# Reading the interface between a minibinder and an L,D-transpeptidase-like protein

The target was an L,D-transpeptidase-like protein from Pseudomonadota, or possibly one domain of it: MAKRIVVSLKDQQLVAYEGTKKAFTFDCMTGDADHPTDKGVFYIIWKSKNHVSKAYGVKMHFALFFTTDGKAIHQYHAPGFHVTRSLKKNASDWFGSHGCVRLQEEDAKRIYKWAQVKTSVTVI

The starting design was an 80-residue minibinder: DEEEEELEGLSEAQLVRRLRRAIIEAAKLPKKNRARLIRRIKRLIKRLPGEVISEVNNEAVKKNGVSPEDFMWIMGQALQ

Here is the predicted structure of the unmutated complex.
């Protein structure tokens, strides 16, 4: 069955499908007005359990990259005060997902295991 | 069309070798010069399962030194 991911910006939800059947429904955090998660049809390009994003200055866990500029579905992590505070120049990068789709740890692990390169990601 | 016919007779192992080579070669070129290789990559990935493509992708980045940035750009263009 074809695997598809649909991210609803309005609902802040990610739904994984196998054909027409819903496999998962997860709450997510997407980008804000300054760094939006772009609408469109994308595909999982690369999977990495542990990735250091030079562009965003953060570690990404269970990352499913779906844009050419390195936006991903990955584990949400709020590691501490200094991380969230450090972003006033880039403050929206820590409060807003910087265009990434962030999931809590358990959900990120499940979608990471389930998804493959070429799985579609539709952002609506 | 001629590239499609050339690929139809290839084994999975042959497709994998061609995909790896095409990714590595595309990464050596400026973005403006990658179009032919991206078309070839697109055709190759259509014939391969996602888990096989993931193995080639990891080898290109880990073993062959393709930067993650170049890799994501190349594969992202090929998947469109």
């Amino acid at each position: 069955m074809a695997k598809r991911i649909v991210v609803s910006l309005k609902d802040q939800q990610l739904v994984a499908y196998e054909g027409t059947k819903k496999a998962f429904t997860f709450d997510c955090m997407t980008g804000d007005a300054d760094h939006p998660t772009d609408k469109g049809v994308f595909y999982i390009i690369w999977k990495s359990k542990n990735h250091v994003s030079k562009a965003y200055g953060v570690k990404m866990h269970f990352a499913l990259f779906f844009t050419t500029d390195g936006k991903a579905i990955h584990q949400y992590h709020a590691p501490g005060f200094h991380v969230t505070r450090s972003l006033k120049k880039n403050a929206s990068d820590w409060f807003g997902s910087h265009g990434c789709v962030r999931l809590q740890e358990e959900d990120a692990k499940r979608i990471y295991k389930w998804a493959q390169v070429k799985t579609s990601v539709t952002v609506i | 069309d001629e590239e499609e016919e050339e690929l139809e007779g290839l084994s999975e192992a042959q497709l994998v070798r061609r995909l790896r080579r095409a990714i590595i070669e595309a990464a050596k070129l400026p973005k403006k010069n990658r179009a032919r290789l991206i078309r070839r990559i697109k055709r190759l990935i259509k014939r391969l399962p996602g888990e096989v493509i993931s193995e080639v992708n990891n080898e290109a980045v880990k073993k062959n030194g393709v930067s993650p940035e170049d890799f994501m750009w190349i594969m992202g263009q090929a998947l469109q």

Let's begin with the site, a surface of strands bordered by loops. The binder's helix 5 lay across target Y43, I45, W46, H51, F65 and G70. Helix 4 rested against target W46, V117 and K118, and made hydrogen bonds to W46 and the backbone of target I45. The backbone of binder I45 and L48 was hydrogen-bonded to target K118.

Every structure and outcome here was computed, and none was checked at the bench. Each candidate was a mutation of the best design so far, which we'll call the reference.

## 1. L79P

With L79P, predicted affinity fell. The leucine in helix 5 had nestled against target Y43, I45 and K118, whereas the proline variant could not be placed on the target with confidence. Proline has less reach and lacks the amide hydrogen a helix uses, so both packing and helix shape may have suffered. The starting design remained the reference.

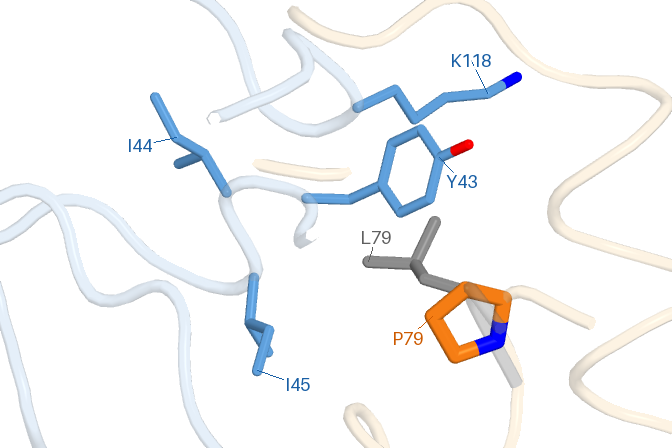
L79P is shown with the old side chain in gray, the new one in orange, and target Y43, I44, I45 and K118 in blue. Only one of the repeated predictions is pictured each time, with dashes for its possible hydrogen bonds; some don't hold up in repeat predictions, and the text doesn't count them.

## 2. Q77K

Q77K came out ahead in the prediction and became the reference. This helix 5 position only grazed target T68, whether it held glutamine or lysine, and elsewhere binder L79 lost its contact with target K118. The mutation added a positive charge at the rim of the interface, but the contacts did not explain the gain.

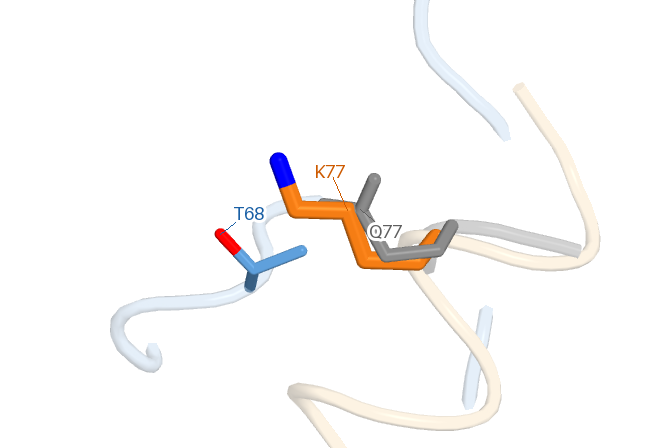
Q77K is shown beside target T68.

## 3. F71L

F71L was expected to help, and it was carried forward along with K77. Both side chains leaned from helix 5 onto target W46. Notice what happened nearby: binder M75 gained packing against target I45, and binder L79 against target K118, contacts also seen in the starting design. Perhaps replacing a rigid ring with a smaller hydrophobic group let the helix settle more comfortably.

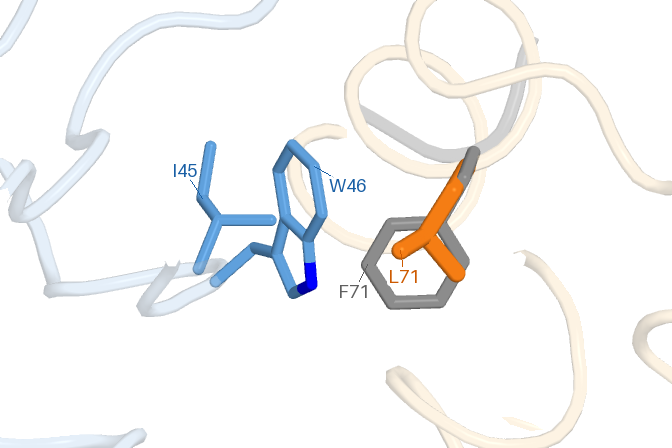
F71L appears with target I45 and W46.

## 4. S54D

S54D left predicted affinity about where it was, so serine stayed. On helix 4, serine had only brushed target K47 and V117, while aspartate made fuller contact with both. You might expect a carboxylate beside a lysine to pay off, but any attraction may have been offset by the cost of shedding water.

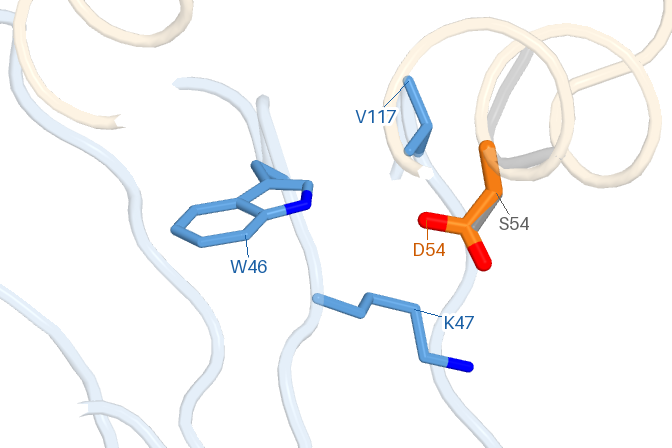
S54D is seen with target W46, K47 and V117.

## 5. N57W

Predicted affinity fell sharply with N57W, and the mutation was dropped. The asparagine on helix 4 had formed a hydrogen bond to the backbone of target I45; with tryptophan, no reliable arrangement of the complex emerged. A small amide suits the exposed backbone of a strand, and the bulky indole probably could neither fit there nor reproduce that bond.

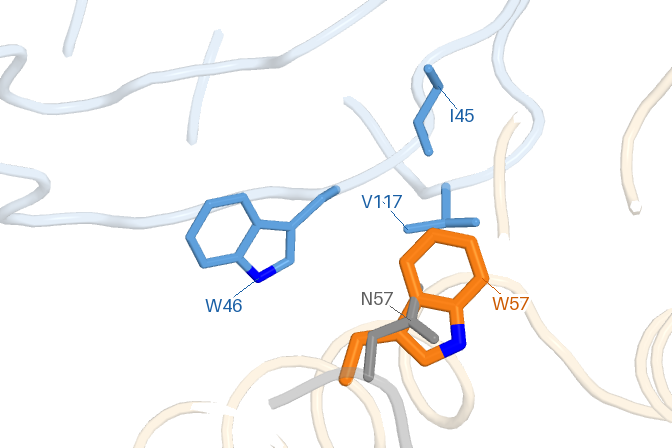
Target I45, W46 and V117 are drawn around N57W.

## 6. G76S

G76S came out far behind in the prediction, and glycine was retained. Glycine had made glancing contact with target I45 and T68. Serine pressed against T68, and binder M72 picked up a contact with target I45, so the added contacts alone did not explain the loss. One possibility is that helix 5 passed too close to the target here to accommodate even a small polar side chain.

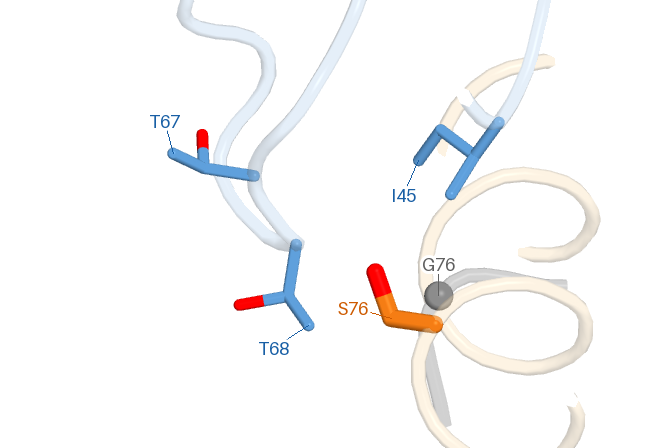
G76S is shown with target I45, T67 and T68.

## 7. M75K

M75K was expected to hurt a great deal and was not kept. Methionine had rested against target I45 from helix 5, and lysine did the same. The likely difference was chemical: lysine's carbon chain can lie along an isoleucine, but its charged tip is costly to hold in a hydrophobic patch.

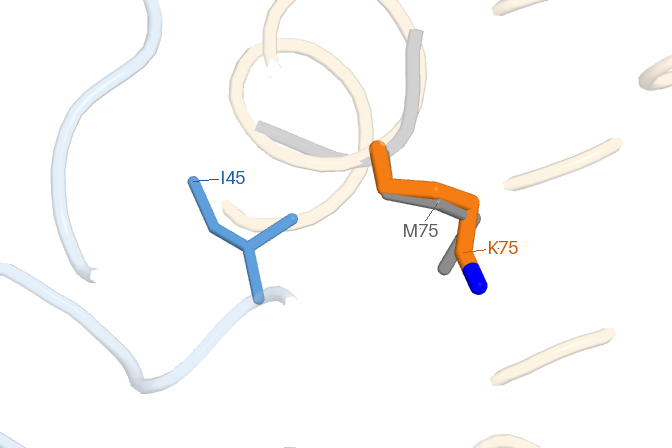
M75K appears next to target I45.

## 8. K77L

K77L finished roughly level with the reference in the prediction, so lysine remained. Leucine sat more fully against target T68 than lysine had, while binder M72 lost contact with target W46. Those changes may have cancelled out. Since an uncharged residue did about as well, the earlier gain at this position probably did not depend on positive charge.

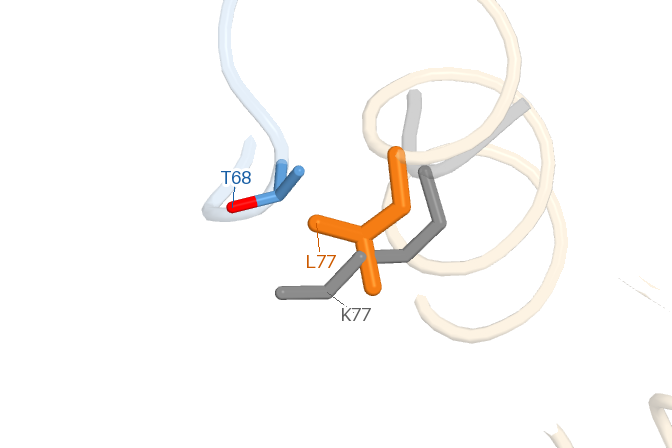
K77L is drawn with target T68.

## 9. E51D

E51D made little difference to predicted affinity, and the reference stood. The glutamate on helix 4 had only just reached target Q116, and the shorter aspartate had no consistent partner on the target. The charge was preserved, and the marginal contact had apparently contributed little.

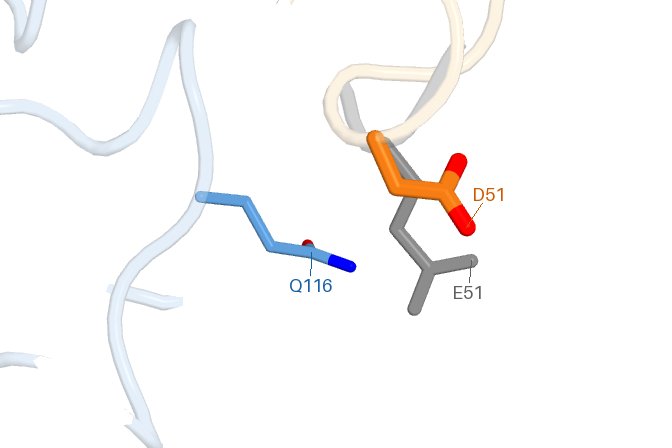
This view shows E51D and target Q116.

## 10. V61W

The V61W candidate came out behind in the prediction and was set aside. Valine and tryptophan both met target W46 from helix 4, so no lost contact accounted for the result. Aromatic rings can stack well, but several binder residues already surrounded W46, and the compact valine may simply have fitted the available space better.

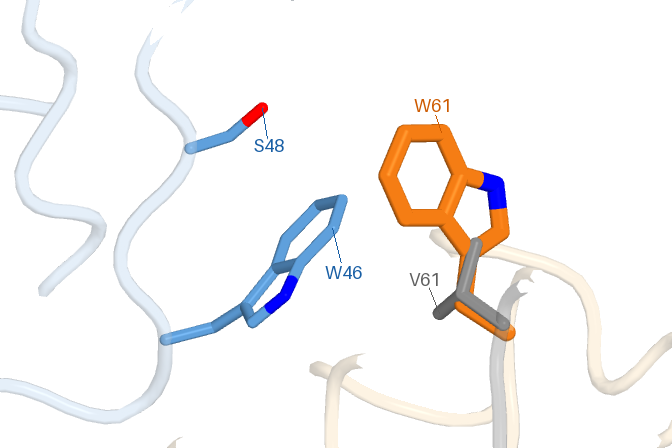
V61W is pictured with target W46 and S48.

## 11. K46Q

Predicted affinity held about steady with K46Q, which was not adopted. This binder position, on helix 3, skimmed target K118 before and after the mutation, and binder E51 gained a contact with target Q116. Removing a positive charge near another might have eased repulsion, but the lysines were probably too loosely associated for that to matter.

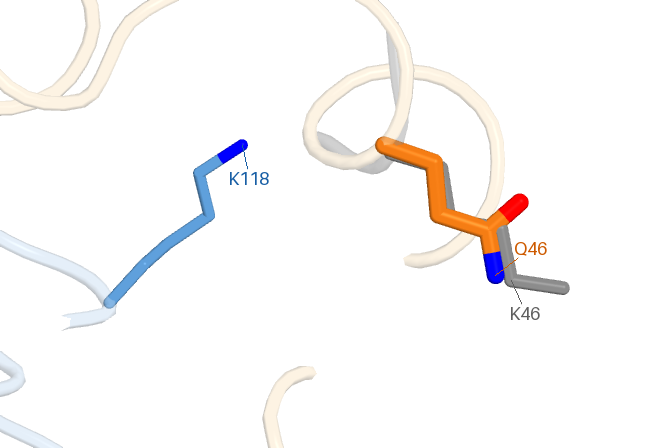
Binder mutation K46Q is shown near target K118.

## 12. Q80S

Q80S was expected neither to help nor to hurt appreciably, so glutamine stayed. The binder's last residue had lightly touched target T68, and serine made no lasting contact. Meanwhile, target I45 exchanged binder M75 for M72 as a packing partner. The end of the chain seemed to contribute little through its side chain.

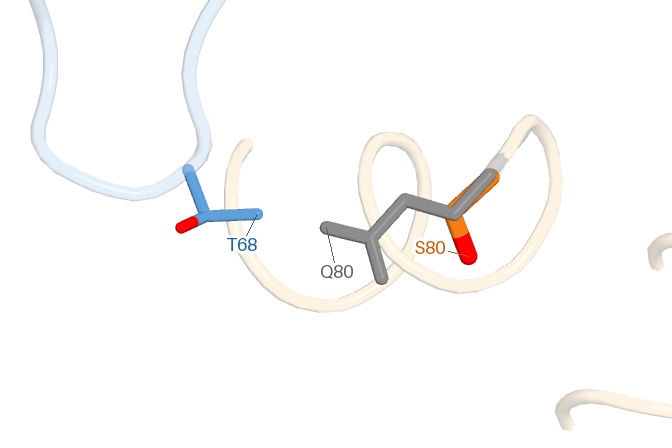
Q80S appears with target T68.

## 13. M75R

M75R sent predicted affinity steeply down, and the reference was unchanged. Where methionine had covered target I45, the arginine variant gave no trustworthy binding geometry, so its contacts could not be read. Taken with the lysine result, this suggested that a long, positively charged side chain was poorly suited to this nonpolar spot.

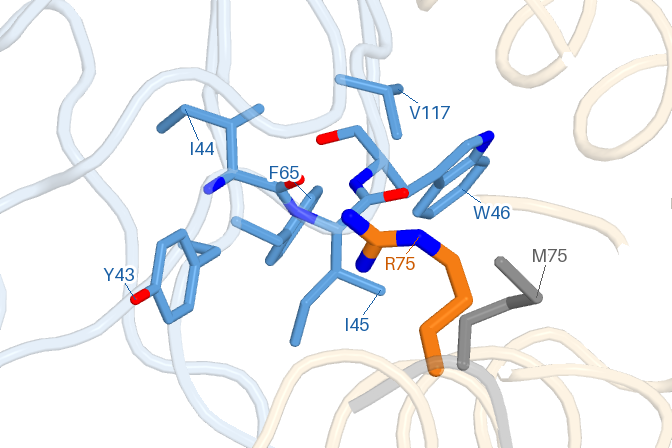
M75R is laid onto the earlier design's pose, with target Y43, I44, I45, W46, F65 and V117 drawn.

## 14. L48Y

L48Y was expected to hurt, and leucine was kept. This loop residue held its backbone hydrogen bond to target K118 with either side chain. Elsewhere, binder E51 gained contact with target Q116, while binder L79 lost contact with K118. The larger tyrosine may have acted indirectly, by shifting how the binder's helices sat together.

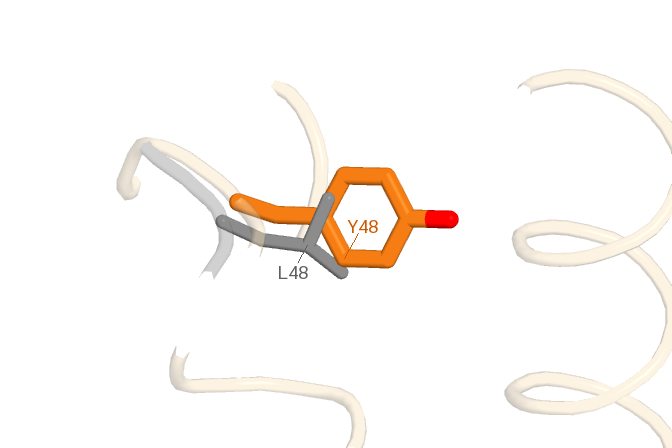
L48Y is shown alone, with no target residue close enough to be drawn.

## 15. W73T

The prediction for W73T was essentially a tie, which left the reference in place. Both residues made only passing contact with target T68 from helix 5. Next door, binder M72 gained contact with T68 and lost it with target W46. For all its size, the binder's tryptophan appeared to add little at the interface.

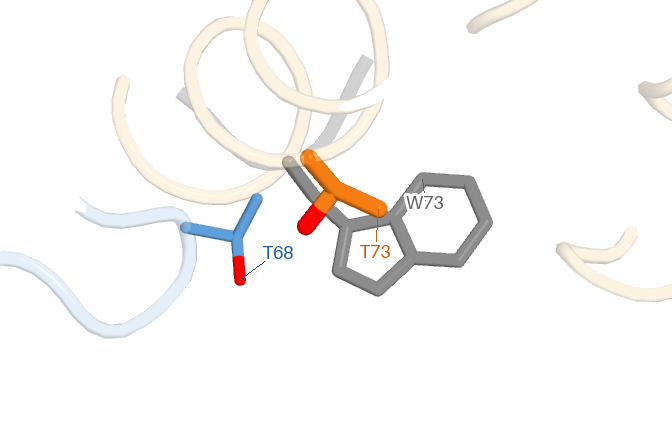
W73T is seen beside target T68.

## 16. M72E

With M72E, predicted affinity dropped a long way, and the mutation was discarded. Methionine had reached from helix 5 to target W46, F65 and G70. Glutamate kept only W46, forming a hydrogen bond to it, while binder N58 lost its own bond to that residue. The swap in hydrogen bonds probably could not repay the lost packing and the cost of placing a charge among aromatic rings.

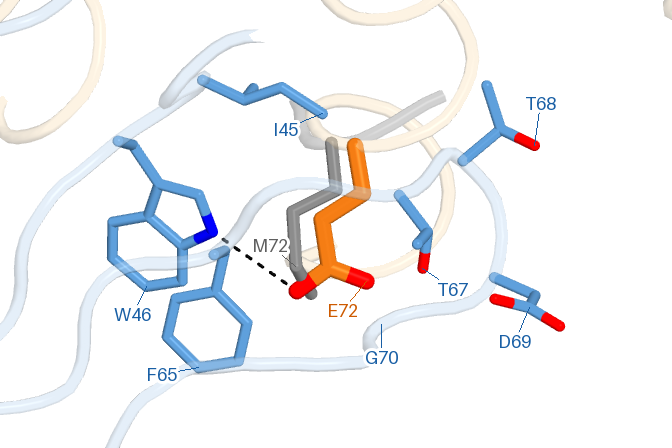
M72E is shown among target I45, W46, F65, T67, T68, D69 and G70.

## 17. M75V

Predicted affinity rose with M75V, which joined K77 and L71 in the reference. Valine lay against target I45 just as methionine had, so the partner alone did not explain the gain. Unlike lysine and arginine, valine kept the patch nonpolar. Being shorter and less flexible than methionine, it may also have fitted more neatly and given up less freedom on binding.

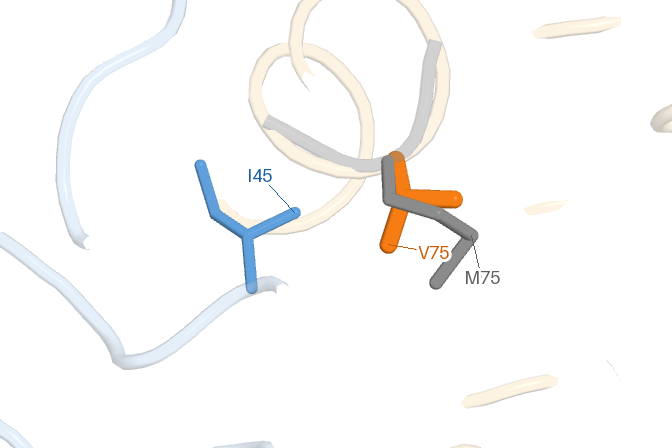
M75V is drawn beside target I45.

## 18. I53Y

I53Y finished far behind the reference in the prediction and was rejected. Tyrosine kept the isoleucine's contacts with target V117 and K118, and its helix 4 neighbor S54 gained packing against V117. However, the backbone hydrogen bond from binder L48 to target K118 disappeared. The larger ring plausibly wedged that loop away from the target.

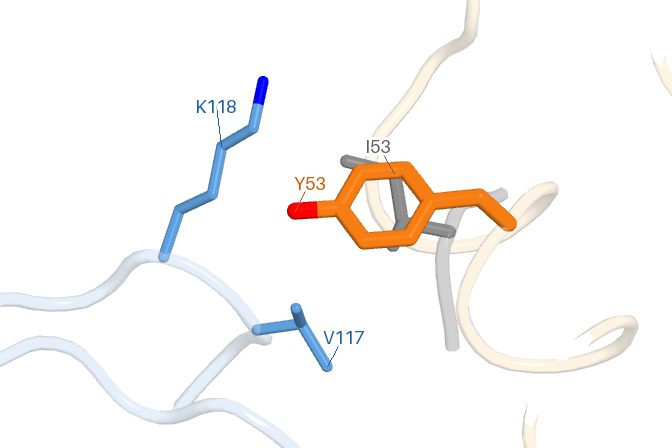
I53Y appears with target V117 and K118.

## The resulting design

The best design overall combined Q77K, F71L and M75V, all on helix 5. It came out far ahead of the start in the prediction, and its interface was modelled with confidence.

Its sequence was: DEEEEELEGLSEAQLVRRLRRAIIEAAKLPKKNRARLIRRIKRLIKRLPGEVISEVNNEAVKKNGVSPEDLMWIVGKALQ

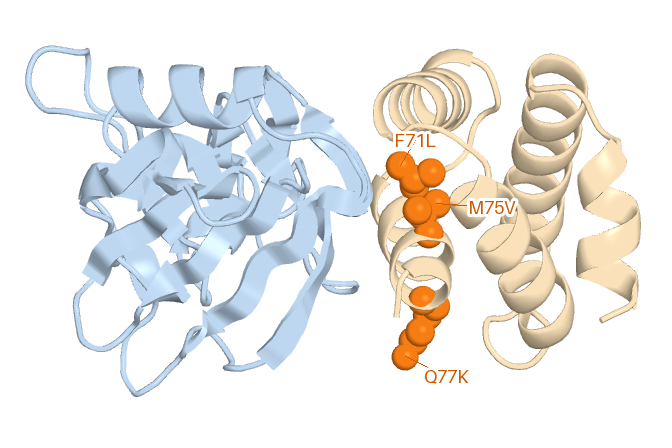
The whole final complex shows the target in pale blue and the binder in pale orange, with side chains that differ from the start as orange spheres.

## What this target wants from a binder

So what should we take away? The predictions favored a nonpolar face on helix 5. Binder P68, L71 and M72 gathered around target W46, with M72 extending to F65 and G70. Binder V75 covered target I45, and binder L79 reached target Y43, I45 and K118. Smaller hydrophobic residues were preferred at 71 and 75, and glycine over serine at 76.

On helix 4, they favored aliphatic side chains, with I53 against target V117 and K118 and V61 against target W46. Hydrogen bonds completed the modelled interface: binder N57 to the backbone of target I45, binder N58 to target W46, and the backbone of binder I45 and L48 to target K118.

The rim was more forgiving. The mutations tried at binder 46, 51, 54, 73 and 80 changed little, while at 77 lysine beat glutamine and leucine did about as well as lysine. What the predictions argued against was charge at binder 72 or 75, proline at 79, and large aromatic rings at 48, 53, 57 or 61.